Substitutions in a minibinder against a Bacillales phosphatase

The target was a dual specificity protein phosphatase family protein from Bacillales, possibly a single domain of it. Its binding site comprised a strand, the loops at either end and a neighbouring helix.

Target sequence: MNIVEMIPHQLYIGGKIKNSDLEFIYNHITAIINLRTEPDLLPFNFNQIVMVWTPLTISSTPGVNWTIKMTKLISRLIDSKHIVFLHDTIGIQRLGFVITAFYMYRFNLTRDQALALIRQKKSNINPPENYMNLLLEFEATLQRS

Starting minibinder, 67 residues: MIEKYTIKQLAQQVLSAYMMHGLDSKTFEEFFAELVKAFKEQGRDGDDAEILAAEVMKALKELMKQQ

The predicted pose of the binder on its target:
Amino acid sequence: MNIVEMIPHQLYIGGKIKNSDLEFIYNHITAIINLRTEPDLLPFNFNQIVMVWTPLTISSTPGVNWTIKMTKLISRLIDSKHIVFLHDTIGIQRLGFVITAFYMYRFNLTRDQALALIRQKKSNINPPENYMNLLLEFEATLQRS
Amino acid sequence: MIEKYTIKQLAQQVLSAYMMHGLDSKTFEEFFAELVKAFKEQGRDGDDAEILAAEVMKALKELMKQQ
């Protein structure tokens, strides 16, 4: 199973959904956030899961406003008692950006503090360089608030 | 015939992508193309994939009417 528990009963991360993941998702996940450029096609018996598709590309960043919206969305889902699965294709790059931004927002951390904590649980998390620069811009925005 | 829930869930996914990326994001033609690609990845031939993608886009337009 290629699903990593980040926050018990609240937040899980991984790559593209595989058949080996379906039992866990069916039994434990209530909301999916998909960062892949393709939508998720799940079996019909998963129709009760909140399905959020917010595609990202490696080559370009979505900007600070998108980052704010996404971190607030994840927080709102968790605060509403959803169990969230956040994923991209491989579970390293775009996912690395989003989970880092979320930790910065949720736990009031710098980019590097957030990455260090996240890497304790999934050591290969590695946002691309353009996304690393966006995280610094996001950090500055959070400090101004 | 594809399940009714799958069509509706895909329409909701496209709507969420549209809402999160703003008014200057992907065109409906680009969303249609990504849906066709996704159905082909699941083993559908091109004609079936296009029919299914068109059904998703129709359901999306109905969701958008509901405000």

At the start, the binder's first helix lay along the target strand around W53, with binder M20 and H21 reaching target W66. Its second helix met the target loop around E38 and P39. Each trial altered the best design so far, called the incumbent, and was compared with it. All structures and outcomes here were computed, not measured, and real binding may differ.

In trial 1, S16E+M20I was predicted to bind more weakly. Binder S16 had hydrogen-bonded to the backbone of target W53, while M20 lay against target T54, W66, K69 and M70. The variant had no reliable pose, so the loss could not be traced to either substitution.

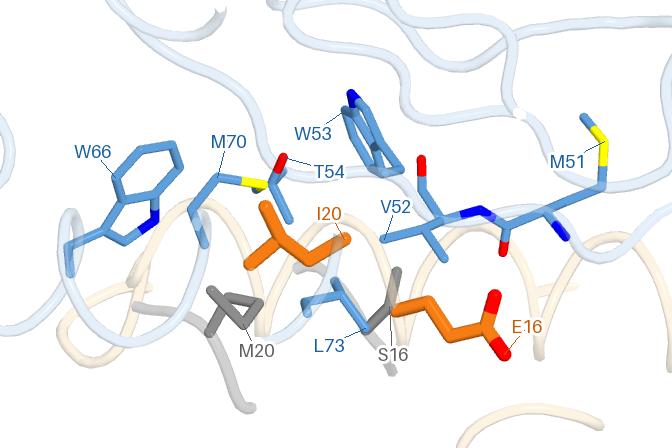
S16E+M20I near target V52, W53 and W66, with old side chains gray, new ones orange and target residues blue. Dashes in these pictures mark polar contacts in a single prediction; the text follows the consensus of the predictions, so the two can differ.

Trial 2 introduced E41K+Q42I, which was predicted to bind more tightly. In the second helix, binder E41 had only grazed target K16, whereas K41 rested on target E38. Binder I42 kept the glutamine's contact with target L41 and added E38 and P39. A positive charge beside an acid and a nonpolar group beside proline and leucine plausibly suited this loop. The variant became the incumbent.

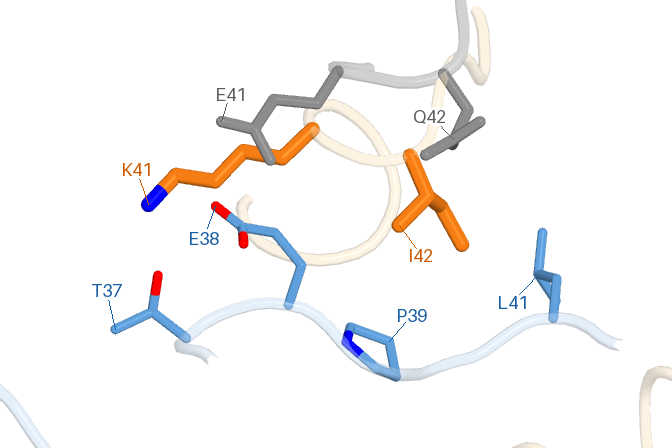
E41K+Q42I beside target E38, P39 and L41.

With F31Y+E34L, trial 3 was predicted to bind more tightly. Neither second-helix position had a steady target contact in the incumbent, but Y31 and L34 both settled against target W53, as did binder V14. Surrounding the broad tryptophan ring with aromatic and aliphatic groups probably helped. Both substitutions were carried forward.

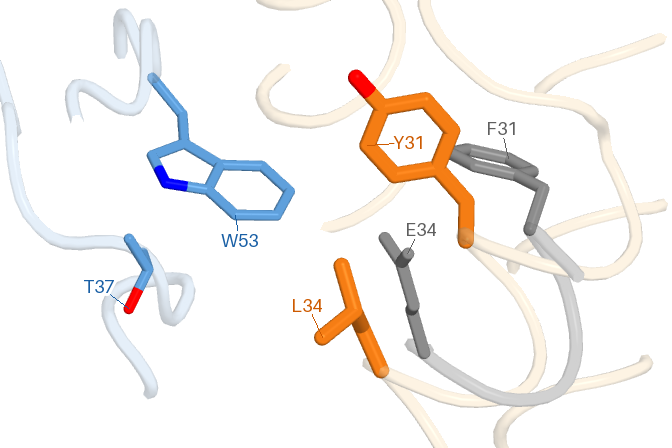
F31Y+E34L with target T37 and W53.

Trial 4, Q13E+Y31R, was predicted to bind much more weakly. Binder Q13 had hydrogen-bonded to the backbone of target D40 and touched M51 and W53, and binder Y31 had also lain on W53. No dependable pose emerged, though two new charges near that ring may have been costly to bury.

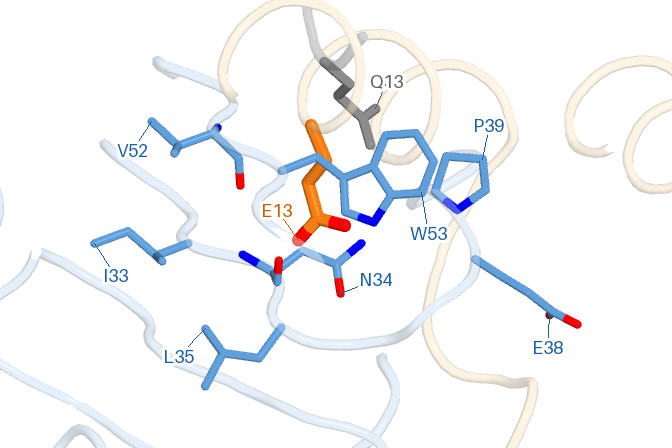
Q13E near target E38, P39 and W53.

S16R+L35R, in trial 5, was predicted to bind far more weakly and also lacked a trustworthy pose. Binder S16 had sat against target V52, while L35 only brushed target P39. Arginine might have crowded the strand or disturbed the binder's own packing.

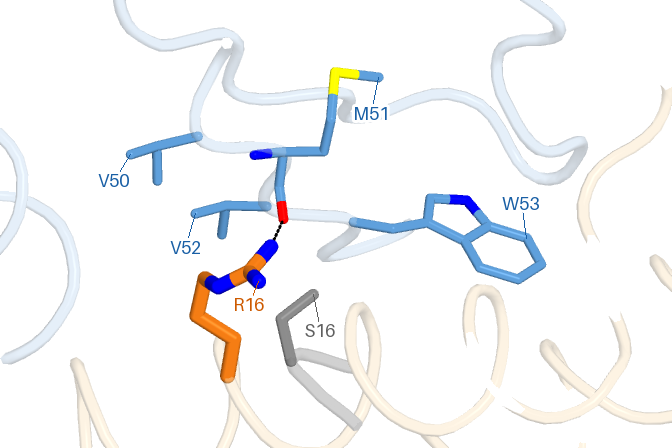
S16R beside the target strand from V50 to W53.

Trial 6 combined H21F+E30R and was predicted to bind much more tightly. Binder H21, at the end of the first helix, had hydrogen-bonded to target T54 and the P55 backbone and touched W66. The pose shifted, and F21 nestled among target T54, W66, K69, M70 and L73, a largely nonpolar patch likely to suit a phenyl ring. Binder R30 leaned on target P55 and bonded to its backbone, where E30 had made no steady contact. This became the incumbent.

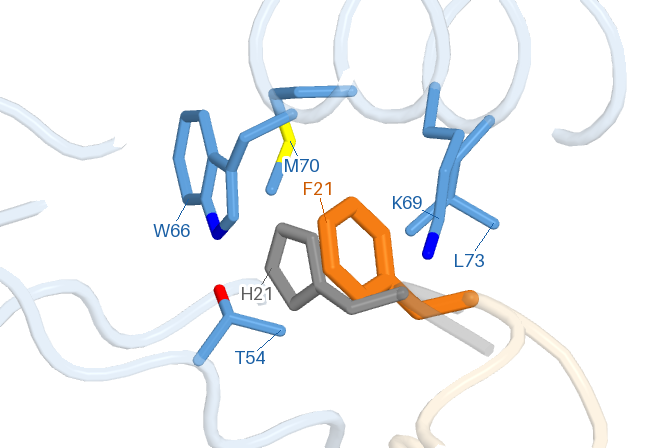
H21F among target T54, W66, K69, M70 and L73.

In trial 7, Q13E+M20G was predicted to bind much more weakly. Binder Q13 had been bonding to the backbone of target D40 and W53, and M20 now lay on target V50 and L73. The variant could not be placed with confidence. Glycine removes side-chain packing and tends to loosen a helix, either of which may have contributed.

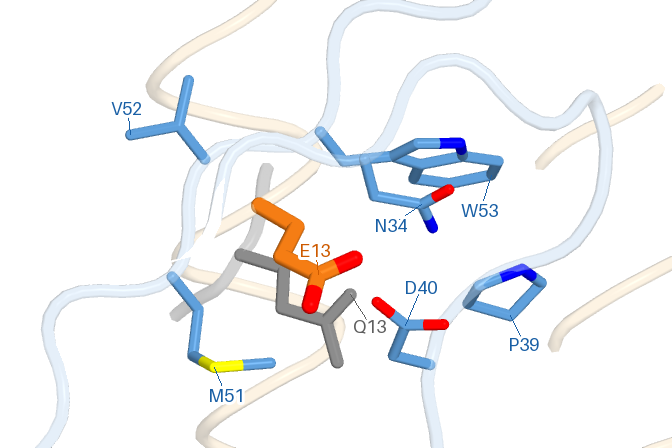
Q13E near target D40, M51 and W53.

Trial 8, Q13I+L34Q, was likewise predicted to bind far more weakly, with no convincing pose. Isoleucine could not supply binder Q13's side-chain hydrogen bond to target D40, and glutamine put a polar group where binder L34 had covered target T37, W53 and P55. Either mismatch could have mattered.

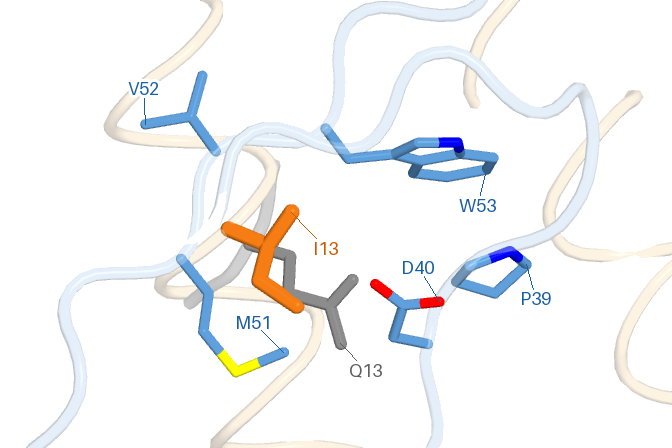
Q13I with target P39, D40, M51 and W53.

For Q9S+R30N, trial 9, predicted binding was about the same. Binder S9 gave up the glutamine's hydrogen bond to the target L42 backbone and only skimmed target M51, while binder N30 lost hold of target P55. These contacts therefore seemed dispensable, hinting that F21 had supplied most of the gain in trial 6. The incumbent stayed.

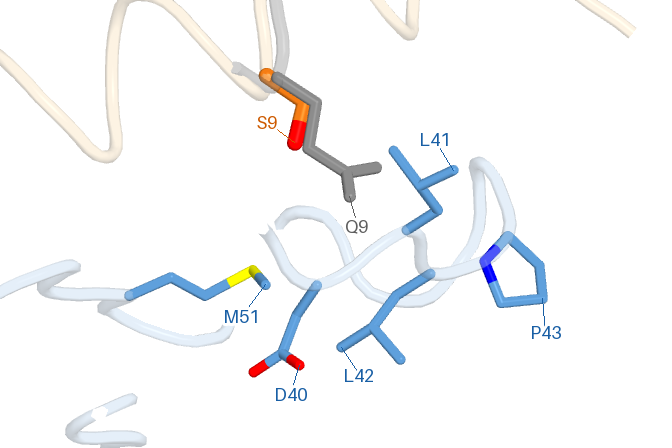
Q9S near target L42 and M51.

Trial 10 paired Q9I+L10P and was predicted to bind more weakly. Binder I9 lost the bond to target L42, but P10 still touched target P39 and L41, as leucine had. Since losing that bond had been tolerated in trial 9, proline straining the first helix was the likelier cause.

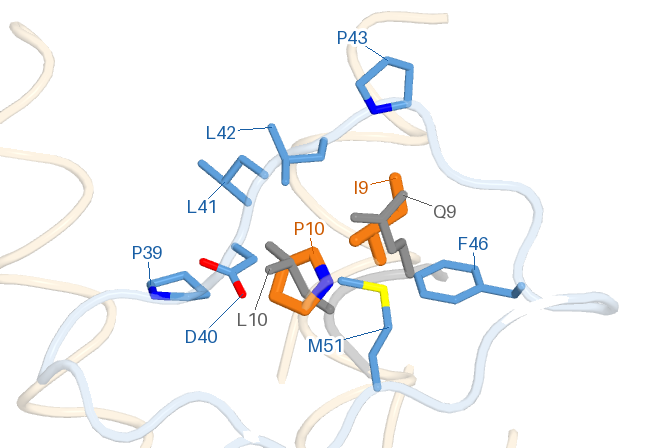
Q9I+L10P beside target P39, L41, L42 and M51.

F21Y+L35S was predicted to bind much more weakly in trial 11. In a shifted pose, binder Y21 hydrogen-bonded to target W66 and the P55 backbone but no longer reached K69, M70 or L73. Binder S35 scarcely met target W53, on which L35 had rested. The new hydrogen bonds apparently did not repay the lost nonpolar contact.

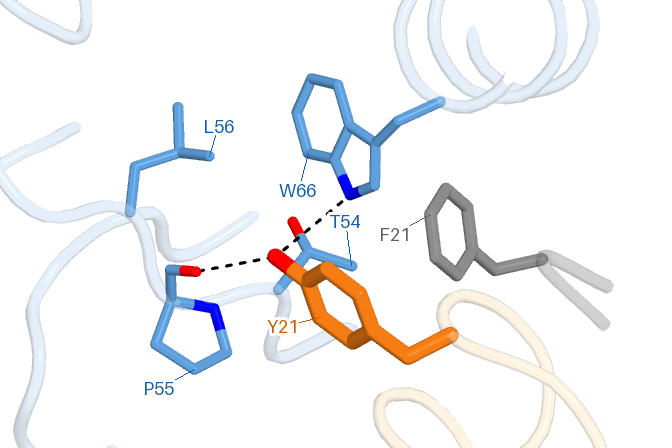
F21Y with target T54, P55 and W66.

Trial 12, Y31F+L35W, was predicted to bind far more weakly. Binder F31 lost the tyrosine's hydrogen bond to the target W53 backbone and moved toward T54 and W66. Binder W35 bonded to that backbone instead and lay on W53 and P55, while binder F21 left target L73. With so much contact remaining, these changes did not readily explain the size of the drop.

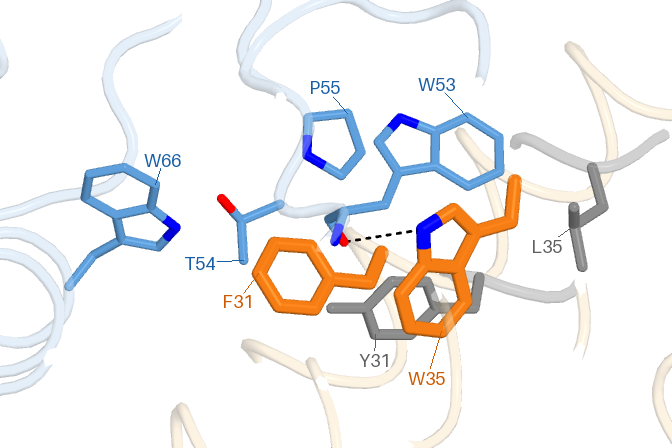
Y31F+L35W around target W53, T54, P55 and W66.

In trial 13, L10I+L35A was predicted to bind much more weakly. Binder I10 retained leucine's contacts with target P39 and L41, whereas A35 hardly reached target W53. The shorter side chain may have left a gap by the ring, although isoleucine's poorer fit in helices could also have counted.

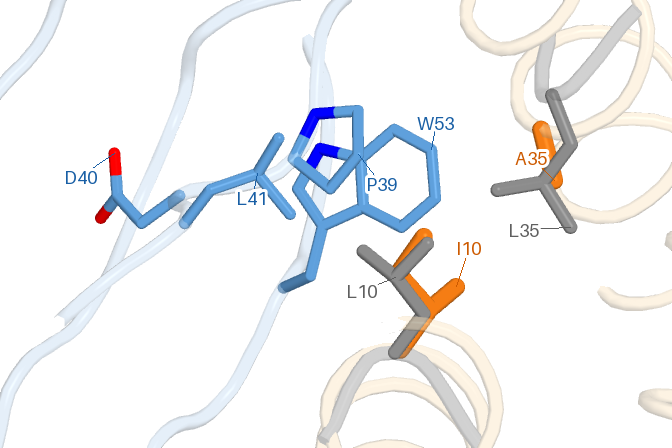
L10I+L35A near target P39, L41 and W53.

Trial 14 brought S16D+L34N, predicted to bind far more weakly. Binder D16 kept serine's contact with target V52 and its bond to the M51 backbone. Binder N34 still touched target W53 but lost T37 and P55, and binder Q13 lost its backbone bond to W53. Both thinner packing and a charge against valine were plausible penalties.

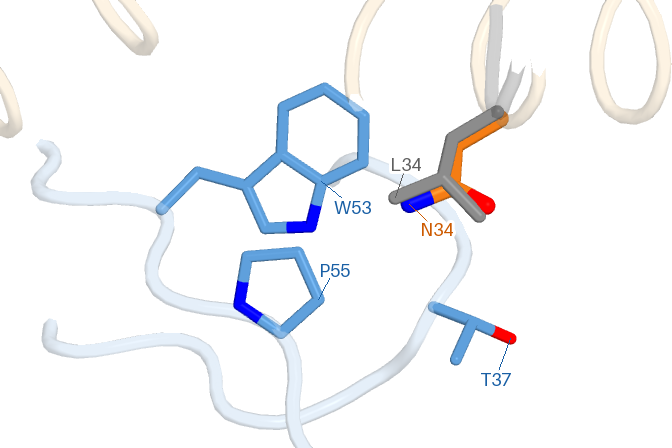
L34N with target T37, W53 and P55.

A17V+F21M, in trial 15, was predicted to bind much more weakly. Binder V17 pressed on target W53 and T54, which alanine had only grazed, and M21 kept most of the phenylalanine's neighbours except target T54. The contacts alone explained little. Valine may have crowded the strand, or flexible methionine may have filled the patch less well than a ring.

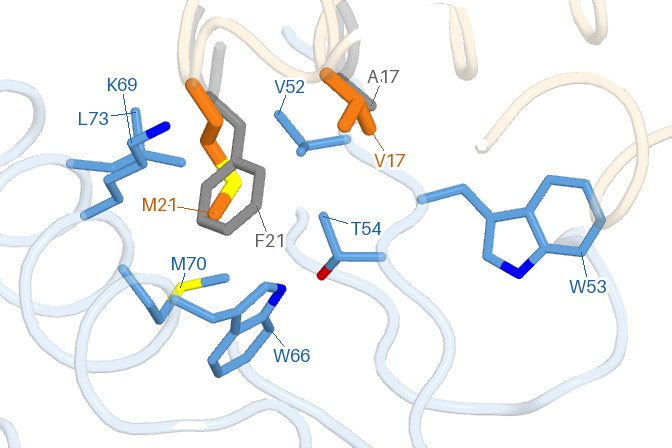
A17V+F21M with target W53, T54, W66, M70 and L73.

Trial 16, Q13E+L35M, was predicted to bind more weakly. Binder M35 lay on target W53 as leucine had, but E13 lost the hydrogen bond to the target D40 backbone. Glutamine's amide can donate a hydrogen bond and charged glutamate cannot, which probably contributed.

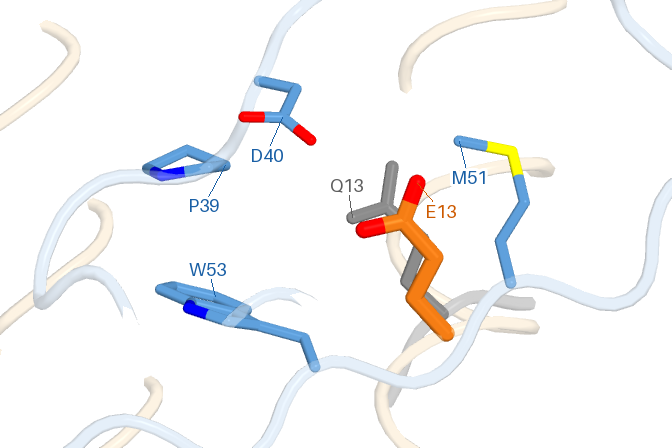
Q13E beside target P39, D40, M51 and W53.

With F21D+Y31V, trial 17 was predicted to bind far more weakly. Binder D21 traded the phenyl ring's broad packing for a hydrogen bond to target W66. Binder V31 barely reached target W53, losing the tyrosine's backbone bond and its contact with P55. Removing both rings presumably uncovered too much nonpolar surface.

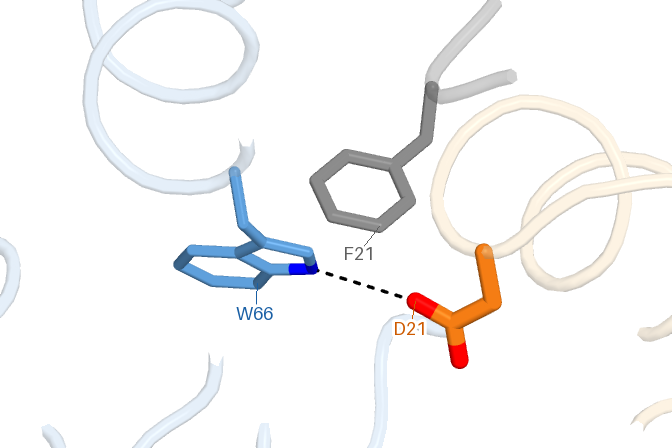
F21D beside target W66.

Trial 18, Q13E+L34I, was predicted to bind much more weakly. Binder I34 preserved leucine's contacts with target T37, W53 and P55, but E13 touched only target M51, without the bonds to D40 and W53. Every variant lacking Q13 had fared worse, which suggested that it mattered, though it was never changed alone.

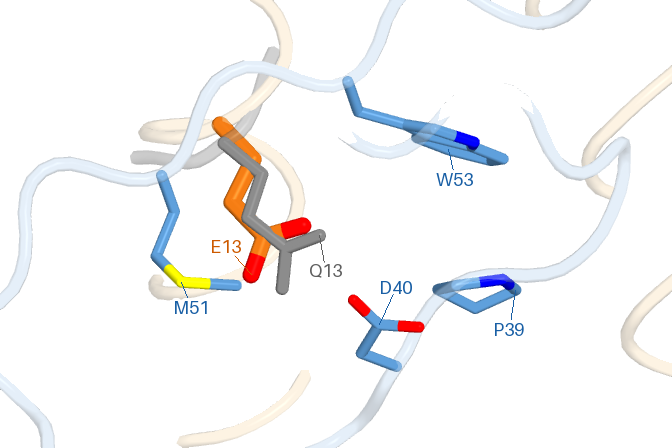
Q13E with target D40, M51 and W53.

In trial 19, S16Y+R30V was predicted to bind far more weakly. Binder Y16 lay on target V50 and V52 but lost serine's bond to the M51 backbone, and binder M20 came away from target V50 and R76. Binder V30 lost target P55, a loss tolerated in trial 9, so bulk at position 16 was the stronger suspect.

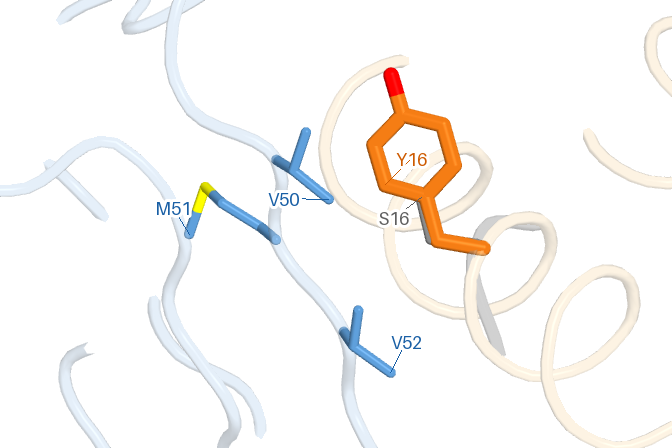
S16Y against target V50, M51 and V52.

The best design overall came from trial 6 and carried E41K+Q42I+F31Y+E34L+H21F+E30R. It had a confidently modelled interface and was predicted to bind much more tightly than the start.

Final sequence: MIEKYTIKQLAQQVLSAYMMFGLDSKTFERYFALLVKAFKKIGRDGDDAEILAAEVMKALKELMKQQ

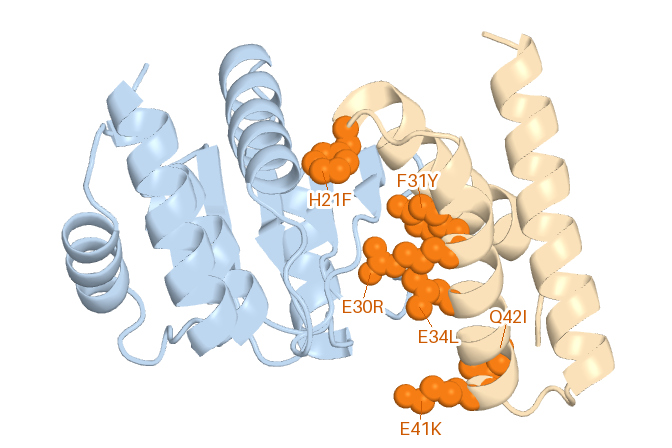
The final complex, with the target pale blue, the binder pale orange and side chains that differ from the start as orange spheres.

The predictions favored a binder that covered two nonpolar areas of this target. Target W53 and P55 were best served by binder Y31 and L34, with V14 and L35 also on W53. The patch around target W66, M70 and L73 favored phenylalanine at binder position 21, with M20 alongside. Along the target strand and the preceding loop, the preferred binder residues were Q13 for backbone hydrogen bonds, small S16 and A17, and L10 against target P39 and L41. Binder K41 offered a salt bridge to target E38, while binder positions 9 and 30 appeared more forgiving.

Because substitutions came in pairs, each preference remained an inference. The predictions disfavored an acid at binder position 13, bulk or charge at 16, polar groups at 21 and 34, replacement of L35, and proline or glycine within the first helix.